The target was an addiction module toxin of the RelE/StbE family, from Spirosomataceae.

Target sequence: MRIYTRGTLRTFWDHHPDARPALEFWHDAVEKNSFQNPNEVIRFFKNADTVGNSRIVFNITHNKYRLIAKFEYERQLVFVRFIGSHKEYDKITDIKNI

Starting nanobody, numbered sequentially along its chain: EVQLVESGGGLVQPGGSLTLSCAASGFTDDIIAMAWYRQAPGKKRELVAGVFFNGITYYMDSVKGRFTISRDNAKNSVYLQMNSLRAEDTAVYYCAAASTDREYGLLLYWGQGTLVTVSS

The predicted pose of the binder on its target:
């Protein structure tokens, strides 16, 4: 699938170097696979949760960071909607529309 | 308790070949990918090649056609066949494993590294 954007992830891990290995892996895994539905994504990553409106939440680096991505399966596109600390994630009031 | 042990590094002439091996032990969670990274002196660690549990492989552009990654699921081992080696391939090569922990999420684990020197 194509990811919009790697630049968003790179900006985050430039300020949070401990997130880089897991986020680079996440990016490469999504780019190199053609997921067709949310169940395939969850089976692949094992610890990812759907939160509505085609968004999936991922726990990164010992649960320090959260990544929210919107998956458009027909177009094979993925949009990074949020990357931040667990504390910043907990402040989101309408996660399905982020 | 989690261990990744690399082997197979050494000194080789340009155009030569090496096979790196990495054995994983102590994992209680599923290993979803294994990969090789490398780091040359004064440079950032970079991804070389990887393989997902579903058998899909991936490579950095500069090693495509020269390096081949393979995985032995029964032994939790990954191998890197390096052919047509060049001086710029000189680096410490690190094995990595990606695992998803139910409590901690996506984690990467690292080996100690094995030195590959390509020199005439």
């Amino acid at each position: 699938m194509r990811i919009y954007t790697r630049g968003t992830l790179r900006t985050f891990w430039d300020h949070h170097p401990d997130a880089r290995p897991a986020l680079e892996f996440w990016h490469d895994a999504v780019e190199k696979n053609s997921f067709q539905n949310p169940n395939e994504v969850i089976r692949f990553f094992k610890n990812a949760d759907t939160v509505g409106n085609s968004r999936i939440v991922f726990n990164i680096t010992h649960n320090k960071y959260r990544l929210i991505a919107k998956f458009e399966y027909e177009r094979q596109l993925v949009f990074v909607r949020f990357i931040g600390s667990h504390k910043e994630y907990d402040k989101i009031t309408d996660i399905k529309n982020i | 308790e989690v261990q990744l042990v690399e082997s197979g590094g050494g000194l080789v002439q340009p155009g030569g070949s090496l096979t790196l091996s990495c054995a994983a032990s102590g994992f209680t969670d599923d290993i979803i990918a294994m990969a090789w990274y490398r780091q040359a002196p004064g440079k950032k660690r970079e991804l070389v090649a990887g393989v997902f549990f579903n058998g899909i492989t991936y490579y950095m552009d500069s090693v495509k056609g020269r390096f081949t990654i393979s995985r032995d699921n029964a032994k939790n081992s990954v191998y890197l066949q390096m052919n047509s080696l060049r001086a710029e391939d000189t680096a410490v090569y690190y094995c990595a494993a990606a695992s998803t922990d139910r409590e901690y999420g996506l984690l990467l684990y690292w080996g100690q590294g094995t030195l590959v020197t390509v020199s005439s």

All structures and effects on binding described here were inferred by computation, not observed in experiments.

The first design made the swap Y58F in the binder's CDR2, where the tyrosine rested against target K32. This was predicted to diminish binding, so the starting sequence remained the parent, the best design so far. The variant could not be placed reliably on the target, leaving the cost of removing the hydroxyl unexplained.

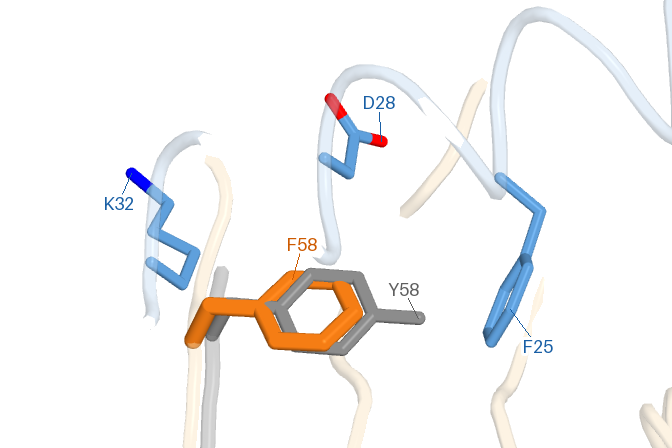
Y58F beside target F25, D28 and K32, with the old side chain in gray, the new one in orange and target residues in blue. The close-ups each come from a single predicted structure, whose polar contacts are dashed; the text goes by what most predictions agree on, which may be fewer bonds.

In CDR3, T100I replaced a threonine that lay against target F45, K46 and N47 and hydrogen-bonded to the F45 backbone. The result was a predicted loss. Isoleucine touched the same residues but had no hydroxyl to make that bond, which probably accounted for the decline.

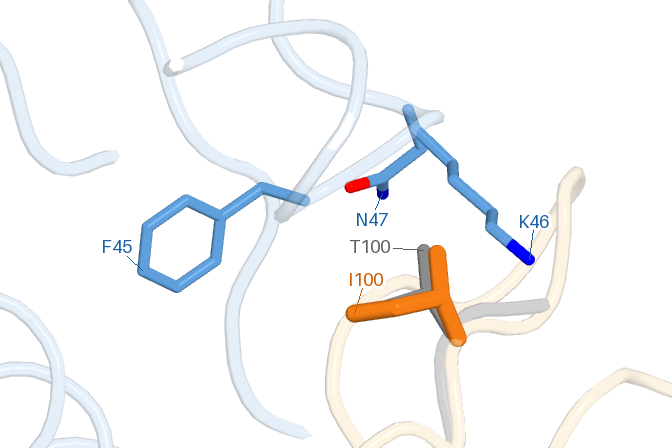
T100I with target F45, K46 and N47.

Y58L returned to the tyrosine lying on target K32. The swap was predicted to be tolerated, with no clear change, and the parent stayed. Leucine still packed against K32, suggesting that an aromatic ring was dispensable. Since leucine also lacks a hydroxyl, losing that group could not alone explain the phenylalanine result.

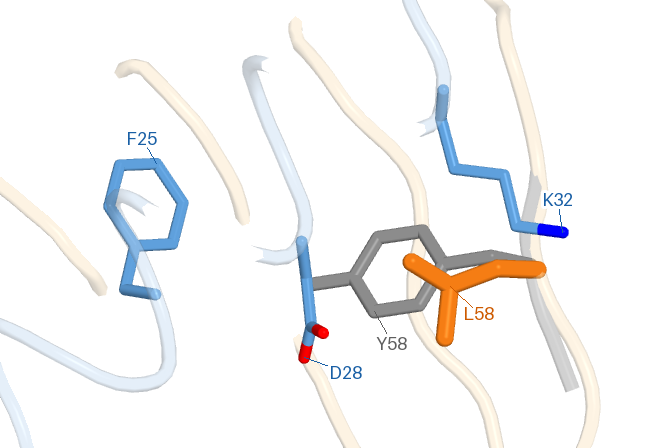
Y58L near target F25, D28 and K32.

Y104F altered a CDR3 tyrosine that leaned on target H62 and formed backbone-to-backbone hydrogen bonds with H62 and N63. It was predicted to be harmless, but offered no advantage and was not kept. Phenylalanine preserved all these contacts, presumably because none needed the hydroxyl.

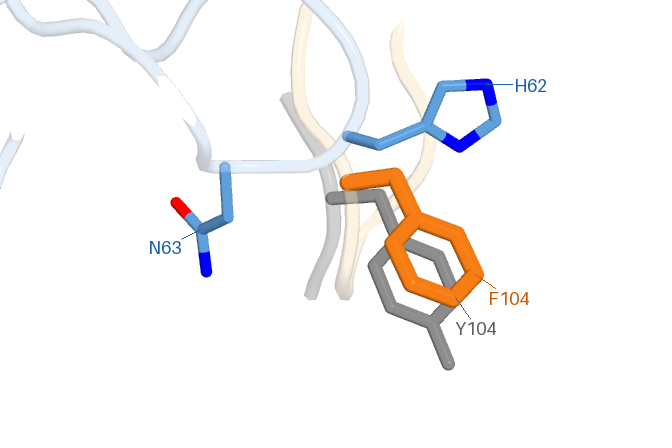
Y104F alongside target H62 and N63.

Next door, G105E replaced a glycine that only grazed target N47 and N59. This was computed to be strongly unfavorable, and no dependable bound arrangement emerged. Both neighboring binder residues bonded to the target through their backbones, so glycine may have allowed a close approach or a loop shape that glutamate could not.

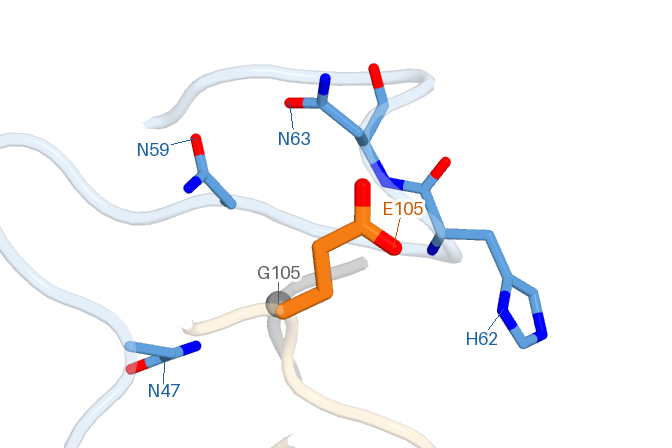
G105E among target N47, N59, H62 and N63.

L106F changed a CDR3 leucine that nestled against target A22, F25 and I60 while its backbone paired with those of N59 and T61. The swap was predicted to be harmful. Its contacts were too uncertain to describe, but a larger, rigid ring may have fitted this hydrophobic patch less well.

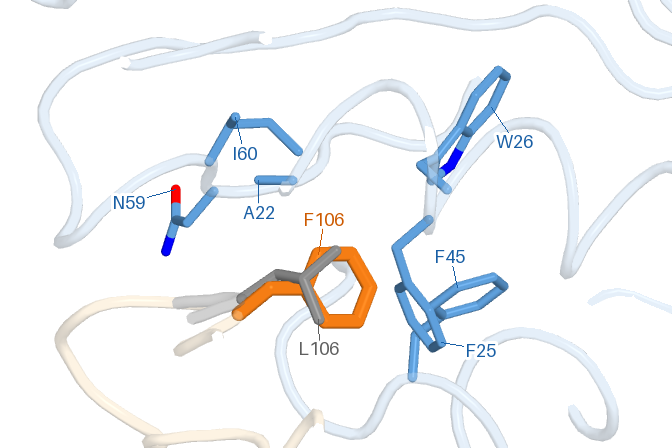
L106F with target A22, F25, W26, F45, N59 and I60.

In CDR2, F52R exchanged a phenylalanine that packed against the target's helical residues F25, A29, K32 and F44. A large predicted loss followed, with no trustworthy model of the complex. Arginine would bring a positive charge to a mostly nonpolar surface beside a lysine, a plausible source of the damage.

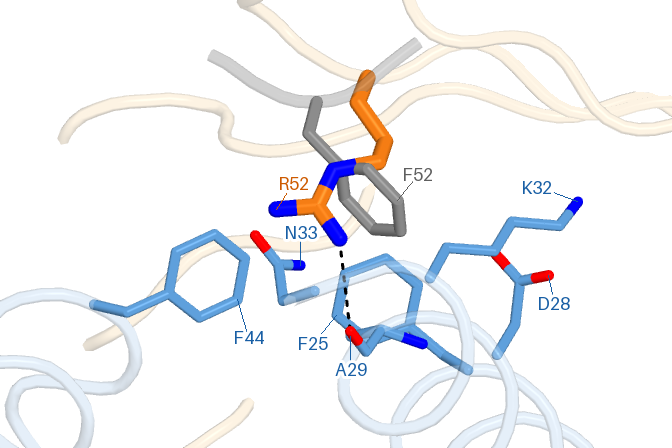
F52R facing target F25, D28, A29, K32, N33 and F44.

A33G removed the methyl group of a CDR1 alanine that sat against target F25. It was predicted to boost binding, and this design became the parent. Glycine scarcely reached F25, and binder T100 stopped packing against target N47. These lost contacts did not explain the gain, though extra room or backbone freedom may have helped the binder settle around F25.

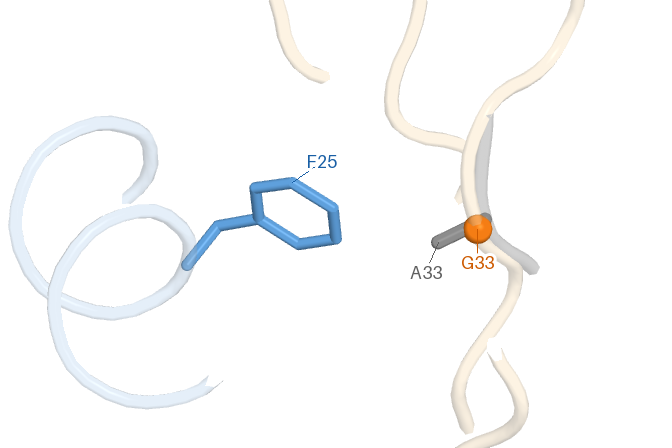
A33G next to target F25.

A98D changed a CDR3 alanine that also lay against target F25. The swap was predicted to be severely damaging, and the binder's placement became uncertain. A likely reason was the cost of stripping water from a carboxylate to set it against an aromatic ring.

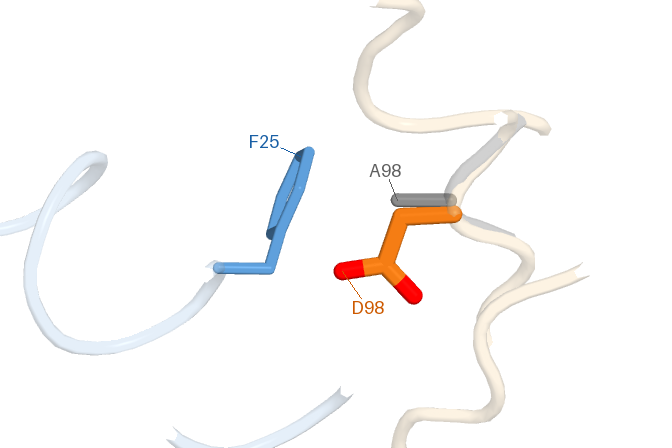
A98D beside target F25.

I56F enlarged a CDR2 isoleucine that just brushed target K32 and N33. Predicted binding fell sharply. The new ring packed against N33, while binder N54 gained contact with target F44 and binder F53 lost it. The added bulk may have shifted CDR2, trading away a useful aromatic contact.

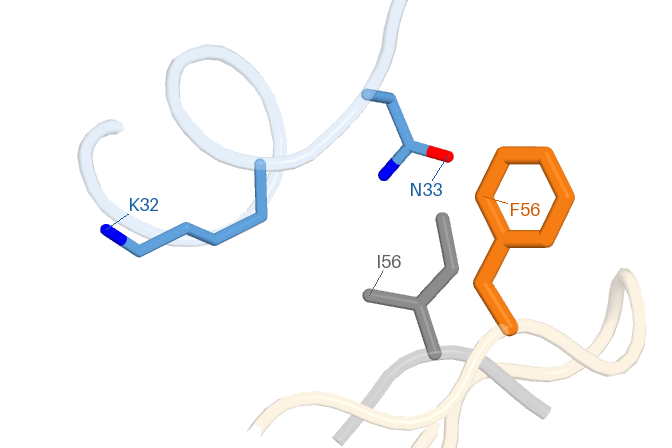
I56F with target K32 and N33.

The next design combined two CDR3 swaps, D101S and L107T. The aspartate's backbone had hydrogen-bonded to target N47, and the leucine had rested on target T61 and H62. Together they were predicted to be advantageous, and both joined G33 in the parent. Serine kept the backbone bond. Threonine gave up T61 but still touched H62 and added a hydrogen bond to its backbone, while binder T100 gained one to target N47. Better polar pairing with these target loops may have helped, but neither swap was tested alone.

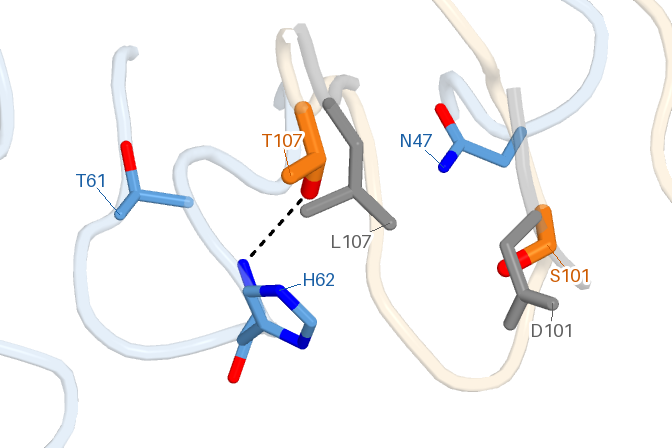
D101S and L107T with target N47, T61 and H62.

G33A restored alanine where the parent's glycine made only glancing contact with target F25. This was computed to be unfavorable, so glycine stayed. Alanine packed on F25 again, but binder F52 and Y58 both lost contact with target D28. The methyl group may have held CDR2 away from that helix.

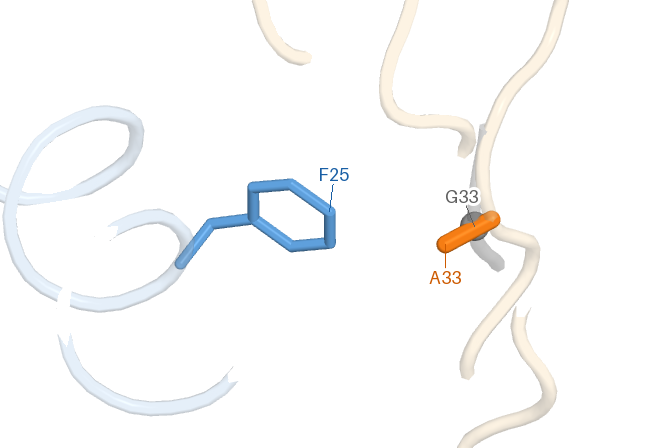
G33A near target F25.

T100N revisited the threonine that now packed against target F45 and K46 and hydrogen-bonded to N47 and the F45 backbone. It brought a predicted gain and was carried into the parent. Asparagine touched F45, bonded to the backbones of both F45 and N47, and reached N47 through its own backbone too. Elsewhere, binder I32 and F53 gained packing on target K46 as binder D30 lost it, and binder N54 met target F44. An amide, able to donate and accept hydrogen bonds, probably matched this stretch of backbone better than threonine's single hydroxyl or isoleucine's hydrocarbon.

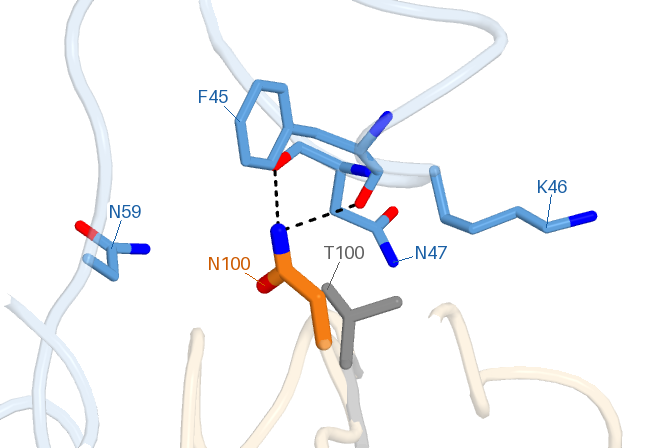
T100N among target F45, K46, N47 and N59.

G33F put an aromatic ring in place of the glycine that skimmed target F25. It was predicted to diminish binding greatly. The ring packed against F25 and binder D30 regained target K46, but binder R102 lost its packing on target N47 and its salt bridge to target D49. Binder T107 also lost its bond to the target H62 backbone. As with alanine, filling this space seemed to disturb contacts farther away.

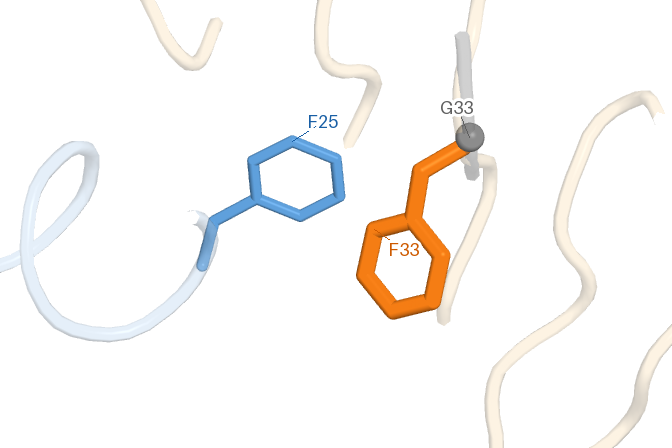
G33F alongside target F25.

T57K changed a CDR2 threonine that had no consistent contact with the target. The swap was predicted to be neutral and was not adopted. Lysine found no steady partner either, which probably explained why the added charge mattered so little.

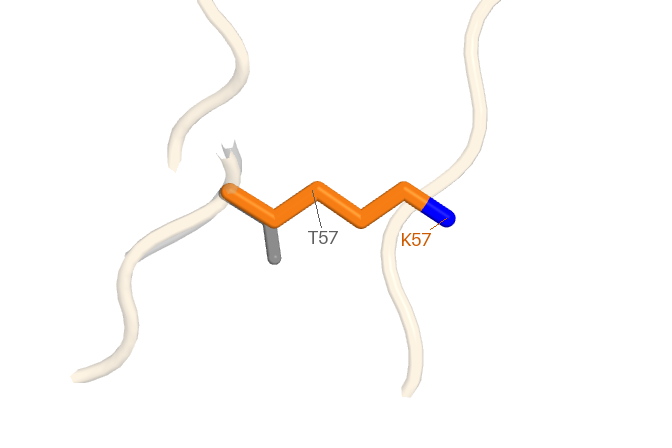
T57K, with no target residue close enough to be drawn.

In CDR1, D30P replaced an aspartate that by now only brushed target N47. It was predicted to be tolerated without benefit, leaving the parent unchanged. Proline lightly touched target K46, and binder N54 lost its packing on target F44. D30 had formed a salt bridge with target K46 in the starting design, but apparently contributed little in this parent.

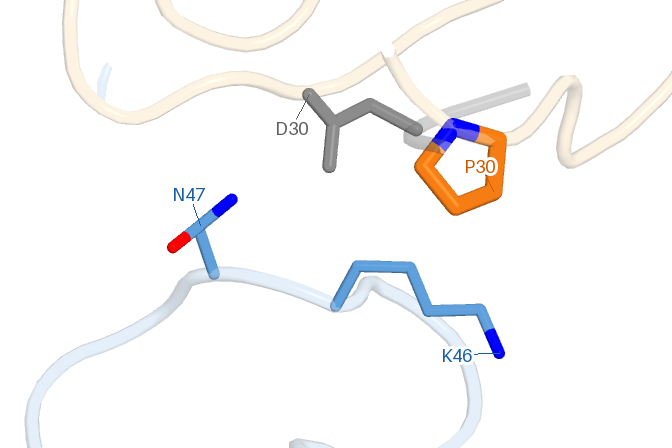
D30P near target K46 and N47.

The best design overall carried A33G, T100N, D101S and L107T. It was predicted to bind far better than the start, and its interface was modelled with confidence.

Final sequence: EVQLVESGGGLVQPGGSLTLSCAASGFTDDIIGMAWYRQAPGKKRELVAGVFFNGITYYMDSVKGRFTISRDNAKNSVYLQMNSLRAEDTAVYYCAAASNSREYGLTLYWGQGTLVTVSS

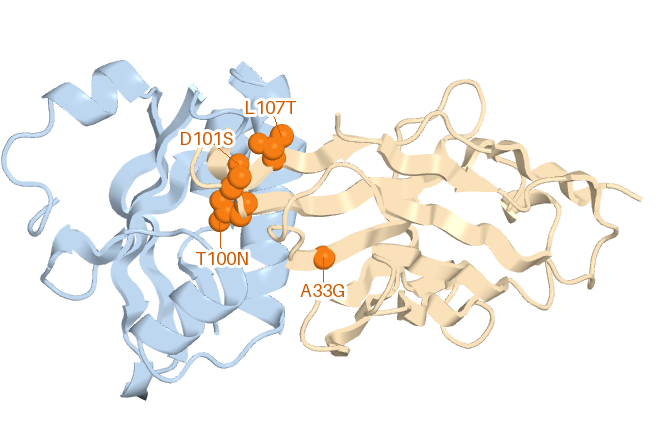
The whole final complex, with the target in pale blue, the binder in pale orange and side chains that differ from the start as orange spheres.

Taken together, the predictions favored a binder that surrounded target F25 with nonpolar side chains, supplied here by I32, F52, A98, L106 and L108. Binder F52 and F53 extended that packing to target F44. Size appeared to matter too: leucine was preferred to phenylalanine at binder position 106, and glycine to both larger residues tried at 33.

Along the target's loops, the predictions favored hydrogen bonds to the backbone. Asparagine at binder position 100 engaged target F45 and N47, while the backbones of binder Y104 and L106 paired with the target's N59 to N63 stretch, with glycine preferred between them. Binder T107, favored together with S101, bonded to target H62, and binder R102 paired with target D49. Binder positions 30, 57 and 104 accepted the swaps tried, and 58 accepted leucine but not phenylalanine. The changes to avoid most, by these predictions, were charged replacements at binder positions 52, 98 and 105, and bulky rings at 33 and 56, where a new local contact came with losses elsewhere.